Engineer: The target is phosphopantetheine adenylyltransferase, with this sequence: MTPVLCPGSFDPITVGHIDIIRRARELFGNVLVGVGRNNQKQYLFGDQRIDLVREALDGMDGVDVAPIEGLLVDFCRDNGITTVIKGLRFGADFDFELQMAHMNRGLTGLETVLLPAAAEHVTLSSTILREVMKLGGDVDKYVPDNVARAIRVWRDTLHG

The starting binder is: GETLEELLRKIGLGVIFDDPKEAAEFYYKASKKVYKENKNSKYGKILREYYEIFKKHYEIFKAQ

The predicted pose of the binder on its target:
């Protein structure tokens, strides 16, 4: 079976991401988690992101991890992927993701499945999480254990 | 001339973002450029519509 794709930057992967990935796996059986690169963005965890994602998802049967080089639609075409999963947190996110879903389907036939974030995760984003980290805040409850350890190493090498 | 699909790909459709606000800003700026460069072509009206859509989304996110 061709997997459904869960794409993202995962900088870092959060418990909110993991919940969406797990639910996608329960619904569709086989999930590919695609770790993308935006050349215009400085990633806090750089190339380590891929290993952190793989480790966080280790033991979840039916879930694989791969880097995405270039455009999502080209990656999907080249790998025979026809379905993308996106998580939703806020109403403005829905309106935007609906527009993107229409455009992607019209251009390439790619289908988008939108999963609402669990209520406890609706305010969780990697962007907010990174800001709290830089201010010295404790984010351990929002990330898997391996990411929590990587954050402590990051703090010790840059701030300590 | 370029096809509509080729022009919409110039907007950068499919660049991966986690954050819809960042995506909306990117697509607003790119769609504005593509529209301005092609406004007198047979696709000018359609490209204006995409530019206006992304402008609206960007402004909503910016107001938050």
């Amino acid at each position: 079976m061709t997997p459904v794709l869960c794409p993202g930057s995962f900088d870092p992967i959060t418990v909110g991401h993991i919940d969406i990935i797990r639910r996608a796996r329960e619904l569709f059986g086989n999930v590919l988690v695609g770790v993308g690169r935006n050349n215009q963005k400085q990633y806090l965890f750089g190339d380590q992101r891929i290993d952190l994602v793989r480790e966080a998802l280790d033991g979840m049967d039916g879930v694989d991890v791969a880097p995405i080089e270039g455009l999502l639609v080209d990656f999907c075409r080249d790998n025979g992927i026809t379905t993308v999963i996106k998580g939703l947190r806020f109403g403005a996110d829905f309106d935007f993701e609906l527009q993107m879903a229409h455009m992607n389907r019209g251009l390439t036939g790619l289908e988008t499945v939108l999963l609402p974030a669990a209520a406890e995760h609706v305010t969780l984003s990697s962007t907010i999480l990174r800001e709290v980290m830089k201010l010295g805040g404790d984010v351990d409850k929002y990330v898997p254990d391996n990411v929590a350890r990587a954050i402590r190493v990051w703090r010790d090498t840059l701030h300590g | 001339g370029e096809t509509l699909e080729e022009l919409l790909r110039k907007i950068g459709l499919g660049v991966i973002f986690d954050d819809p606000k960042e995506a909306a800003e990117f697509y607003y700026k790119a769609s504005k450029k593509v529209y301005k460069e092609n406004k007198n072509s047979k696709y000018g009206k359609i490209l204006r519509e995409y530019y206006e859509i992304f402008k609206k989304h960007y402004e909503i996110f910016k107001a938050q």

Analyst: All structures and binding outcomes here are predicted, not measured.

Engineer: Assuming a binder mutant with I to Y at position 60 were built, would it beat the starting design?

Analyst: Probably not; it is predicted to fall short. In the binder's third helix, I60 only grazes target A92, and tyrosine finds no stable partner. So small a difference in contacts doesn't explain the drop.

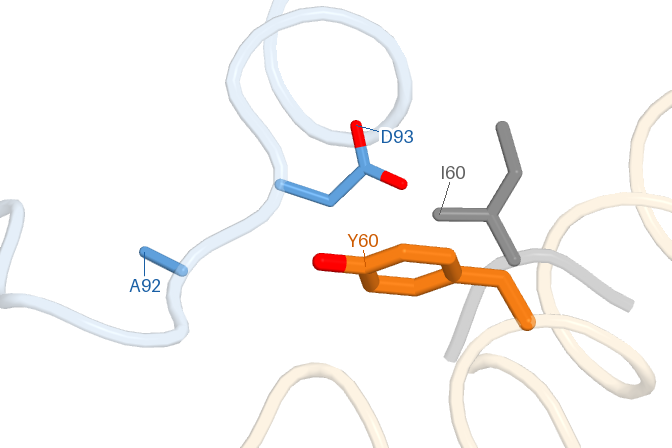
I to Y at position 60, with the old side chain gray, the new one orange, and target A92 and D93 blue. In every panel, a dashed line is a polar contact in that particular model; a bond that most other predictions lack is treated as absent in the text.

Engineer: Would A to Y at position 24 disrupt binding?

Analyst: Yes, severely, in the prediction. A24 in the binder's second helix rests against target F96, and the mutant cannot be placed reliably on the target. A tyrosine ring probably needs more room than this spot offers.

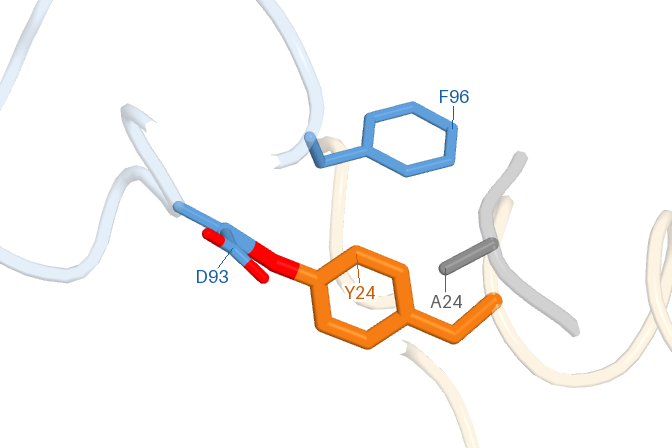
A to Y at position 24, with target D93 and F96.

Engineer: With L to I at position 8, Y to W at 27 and H to K at 57, would the binder hold on more firmly?

Analyst: No, its predicted hold is far weaker. Binder L8 originally meets target L107, Y27 meets target F96 and M100, and H57 meets target D95, F96 and Q99. The mutant has no dependable binding arrangement. Packing around F96 may suffer, but no single change can be blamed.

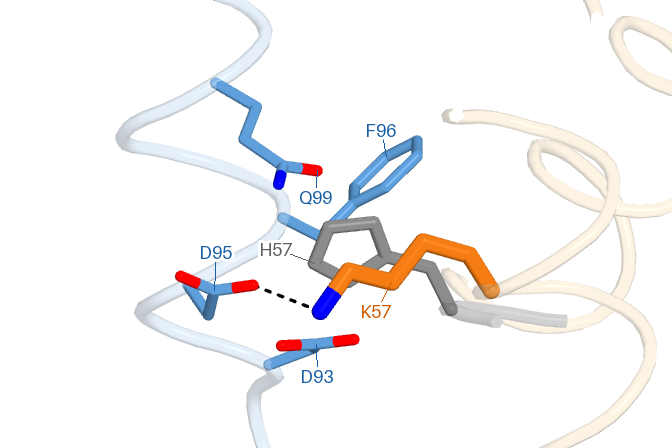
H to K at position 57, with target D93, D95, F96 and Q99.

Engineer: True or false: with E to H at position 5, the binder no longer binds as well.

Analyst: False; it is expected to bind about as well. Neither side chain at this first-helix position keeps contact with the target, so the starting design stays.

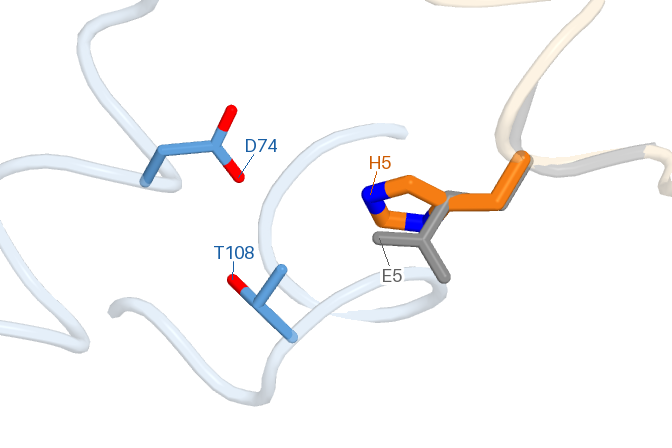
E to H at position 5, with the old binder laid onto the new pose and target D74 and T108 drawn.

Engineer: Which way does L to E at position 13 shift affinity?

Analyst: Sharply downward, as modelled. L13, in the loop after the binder's first helix, brushes target L71, V73, M100, M103 and L107. With glutamate, the binder's placement becomes uncertain, plausibly because these nonpolar neighbours cannot compensate a charge for the water it gives up.

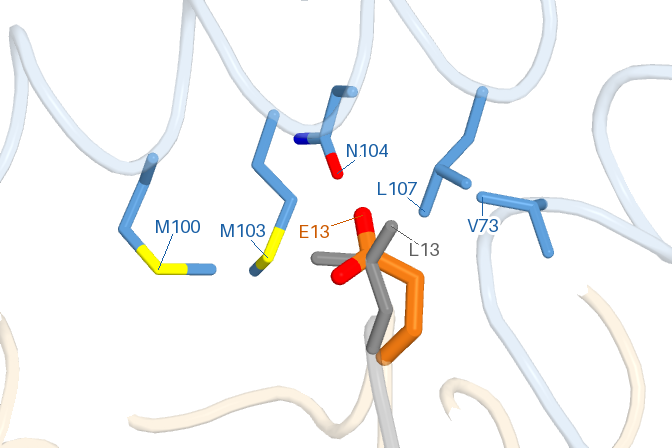
L to E at position 13, with target V73, M100, M103, N104 and L107.

Engineer: Suppose F to Y at position 17 were present. Would this be a poorer binder?

Analyst: No, it is predicted to be a better one. In the binder's loop, F17 only skims target N38 and K86. Y17 lies against target K86, F96 and E97, with a hydrogen bond to E97 and a backbone hydrogen bond to K86. The added hydroxyl seems to anchor the ring where polar and nonpolar surfaces meet. This mutant becomes the best design so far.

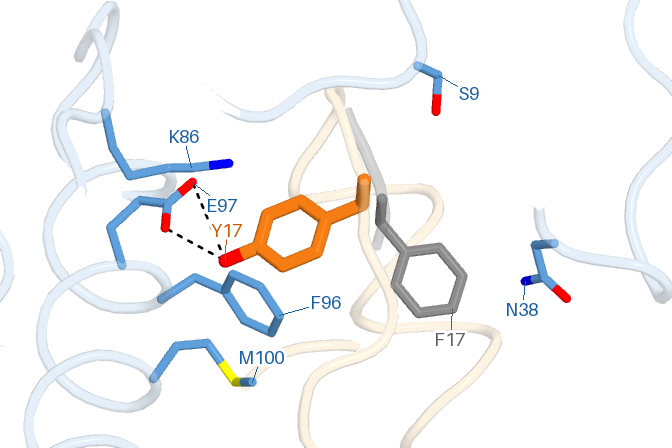
F to Y at position 17, with target residues including K86, F96 and E97.

Engineer: Would a mutant adding L to E at position 13, E to Y at 22 and A to Y at 24 beat that design?

Analyst: Probably not; it is computed to fall far short, with no trustworthy docked structure. Beforehand, binder L13 contacts target M103 and L107, and A24 contacts target F96. E22, in the second helix, forms salt bridges with target K41 and R130 and a hydrogen bond with T127. The changes at 13 and 24 each do badly alone, so this says little about position 22.

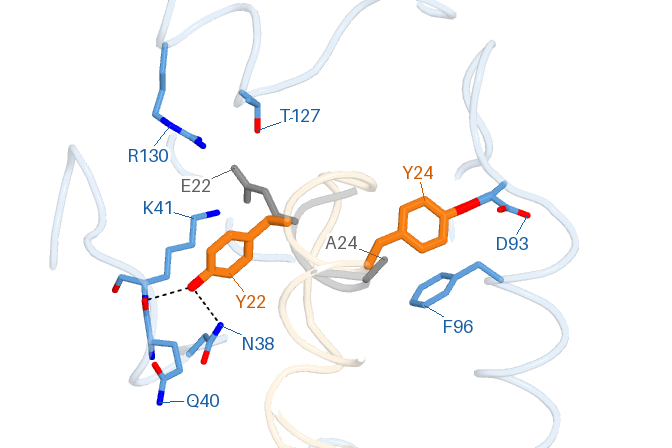
E to Y at position 22 and A to Y at 24, with target residues including K41, F96, T127 and R130.

Engineer: Would I to K at position 16, A to M at 23 and A to I at 24 disrupt binding?

Analyst: Yes, predicted binding is far poorer, and where the mutant sits is unclear. The binder's loop residue I16 nestles among target P7, G8, G36, I68 and L72, while both alanines face target F96. Burying a charge and crowding that ring are both possible causes.

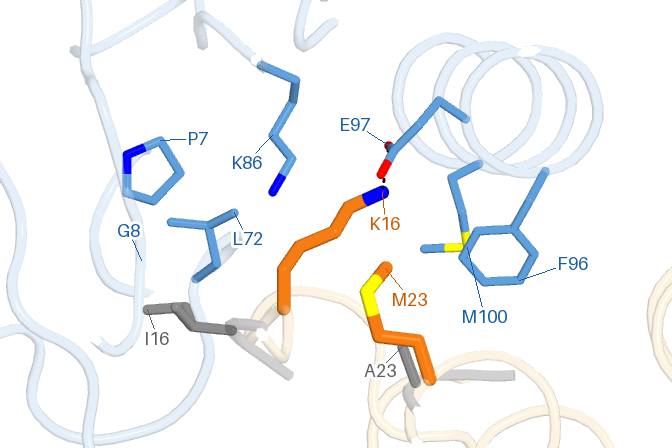
I to K at position 16 and A to M at 23, with target residues including P7, G8, L72 and F96.

Engineer: Given I to L at position 16, E to N at 22 and A to I at 24, would the binder grip more firmly?

Analyst: No, less firmly, by prediction. Binder L16 keeps target P7, G8 and G36 and adds a backbone hydrogen bond to N38, but loses I68 and L72. Neutral N22 gives up the salt bridges to target K41 and R130. I24 still meets target F96, so some extra bulk can fit there, though the cost of each change is unresolved.

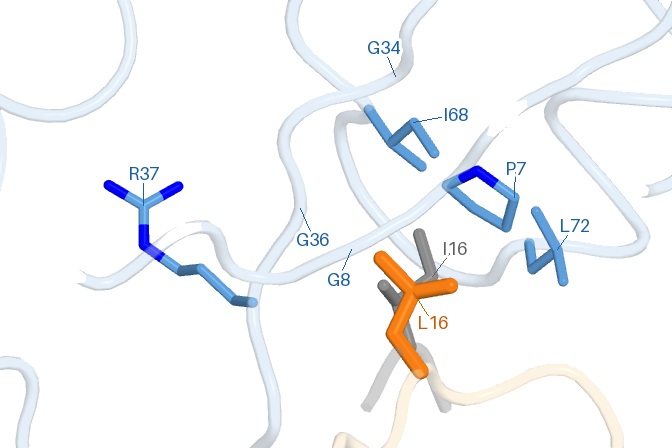
I to L at position 16, with target residues including P7, G8, G36, I68 and L72.

Engineer: True or false: with V to Q at position 15, the binder falls behind the best design so far.

Analyst: False; it is predicted to bind better. V15 in the binder's loop makes only glancing contact with target N38 and L71, whereas glutamine, with its longer polar side chain, hydrogen bonds to N38. Binder G14 also gains a backbone hydrogen bond with target V73, and Y17 reaches target M100, although L13 loses target L107. The loop may be better seated overall. Q15 is carried forward with Y17.

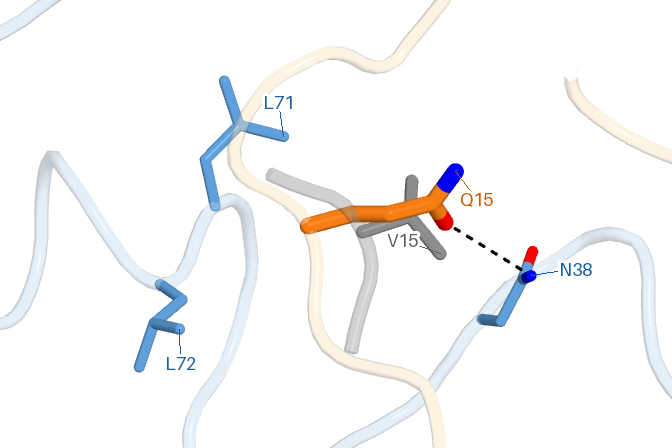
V to Q at position 15, with target N38, L71 and L72.

Engineer: In which direction do G to S at position 1, Y to L at 27 and I to K at 60 move affinity?

Analyst: Upward; computed affinity rises. Binder position 1 has no lasting contact either way, and L27 in the second helix preserves the packing against target F96 and M100. K60 forms salt bridges with target D93 and D95, which isoleucine cannot do. Elsewhere, binder G14 gains a hydrogen bond to target N104 and D18 a salt bridge to target K41, while E22 loses its bridge to target R130. Charge pairing at 60 is an appealing explanation, but no mutant isolates it. All three changes are kept.

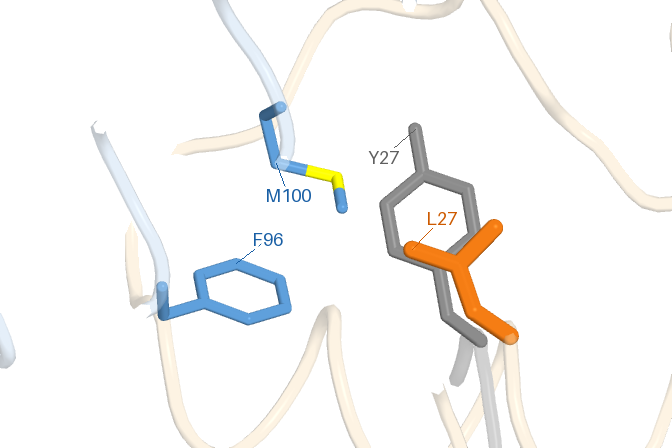
Y to L at position 27, with target F96 and M100.

Engineer: Suppose L to M at position 13, D to A at 18 and I to K at 53 were added. Would the binder be poorer?

Analyst: Yes, far poorer in the prediction, with no settled placement. Binder L13 and the third helix's I53 both lean on target M103, with I53 also on Q99. In the loop, D18 hydrogen bonds to target S9 and pairs with K41. Alanine removes that carboxylate and lysine brings charge to a packing site, but their effects can't be separated from methionine's.

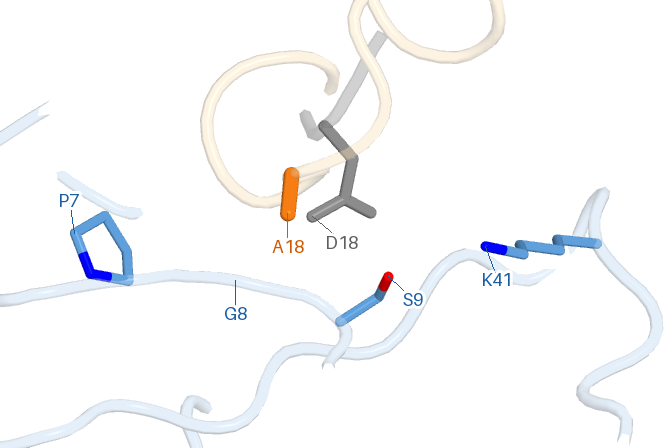
D to A at position 18, with target P7, G8, S9 and K41.

Engineer: If built, would a mutant with L to T at position 13, I to K at 16 and D to T at 18 beat the best design so far?

Analyst: Probably not; it is expected to trail badly, and no convincing complex emerges. Binder L13 otherwise touches target M103, I16 touches target G8, I68 and L72, and D18 engages target S9 and K41. Together the changes probably strip the loop of both hydrophobic and charged anchors.

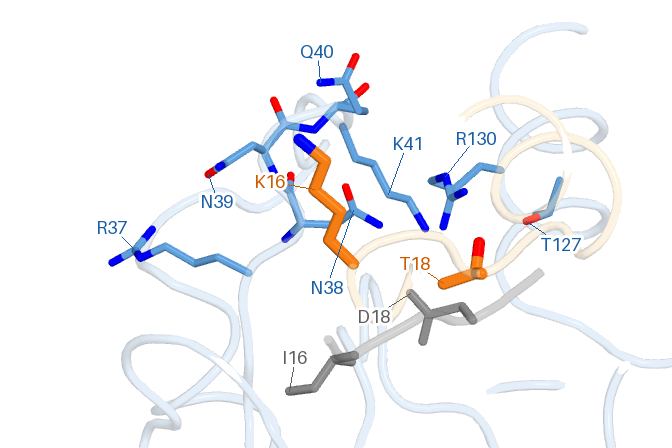
D to T at position 18 and I to K at 16, laid onto the earlier design's pose, with target residues including N38, Q40 and K41.

Engineer: Would F to H at position 54 disrupt binding?

Analyst: Yes, modelled binding suffers greatly. F54 in the binder's third helix presses against target M100 and M103. The mutant's contacts are too uncertain to read, but a smaller, more polar ring presumably suits those methionines less well.

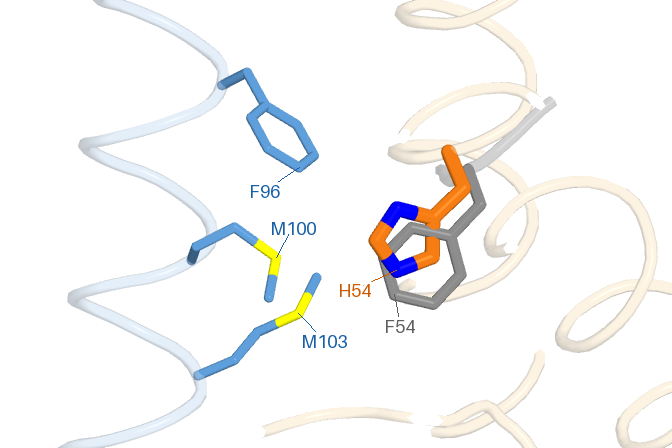
F to H at position 54, with target F96, M100 and M103.

Engineer: With P to R at position 20, would the binder hold the target more firmly?

Analyst: No, a much looser hold is predicted. P20, early in the binder's second helix, sits against target F96. Arginine keeps that contact and adds salt bridges to target D93 and E97, but comes near the positive K86 and R89. The binder's loop also loses hydrogen bonds from G14, Y17 and D18 to target N104, K86 and the S9 backbone, respectively. Repulsion and a disturbed loop may outweigh the new bridges.

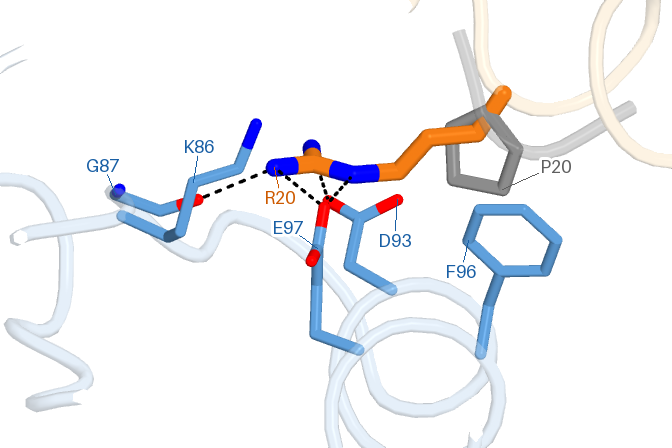
P to R at position 20, with target K86, G87, D93, F96 and E97.

Engineer: True or false: with F to D at position 54, the binder binds less well than the best design so far.

Analyst: True, far less well, as predicted. Aspartate loses target M100 and hardly reaches M103. Binder I53 also leaves M103, and G14 loses its hydrogen bonds to target V73 and N104. As with histidine, this suggests the position needs a large nonpolar side chain.

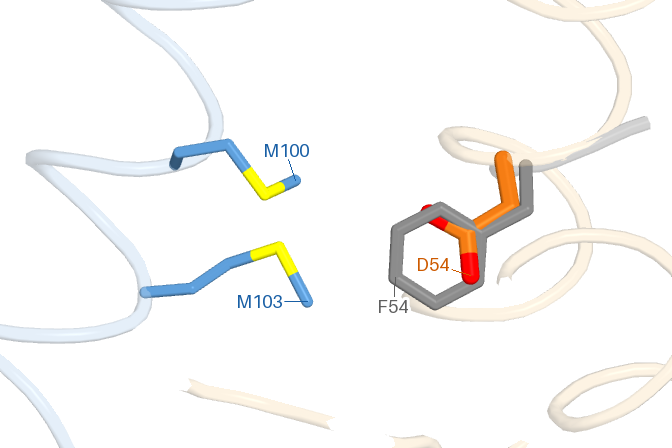
F to D at position 54, with target M100 and M103.

Engineer: Which design comes out best overall?

Analyst: The one carrying S1, Q15, Y17, L27 and K60, which is predicted to bind far better than the start, with a confidently modelled interface. Its sequence is: SETLEELLRKIGLGQIYDDPKEAAEFLYKASKKVYKENKNSKYGKILREYYEIFKKHYEKFKAQ

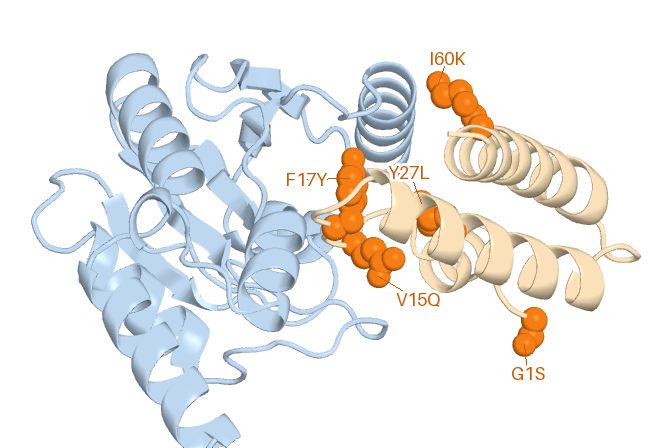
The whole final complex, with the target pale blue, the binder pale orange and side chains that differ from the start as orange spheres.

Engineer: What does this target want from a binder?

Analyst: The predictions favor nonpolar cover for target F96, M100 and M103: compact P20, A23 and A24 from the binder against the ring, with larger L13, L27, I53 and F54 toward the methionines. In the binder's loop, they favor G14 for backbone hydrogen bonds, hydrophobic I16 against target I68 and L72, Y17's hydroxyl toward target E97, and acidic D18 beside target S9 and K41. Q15 helps too, though its bond to target N38 is not among the final contacts. Positive K60 suits target D93 and D95, but like the choices at 16, 18, 23, 27 and 53, its support comes from combined changes.

They disfavor glutamate at binder position 13, arginine at 20, tyrosine at 24 or 60, and polar or charged side chains at 54.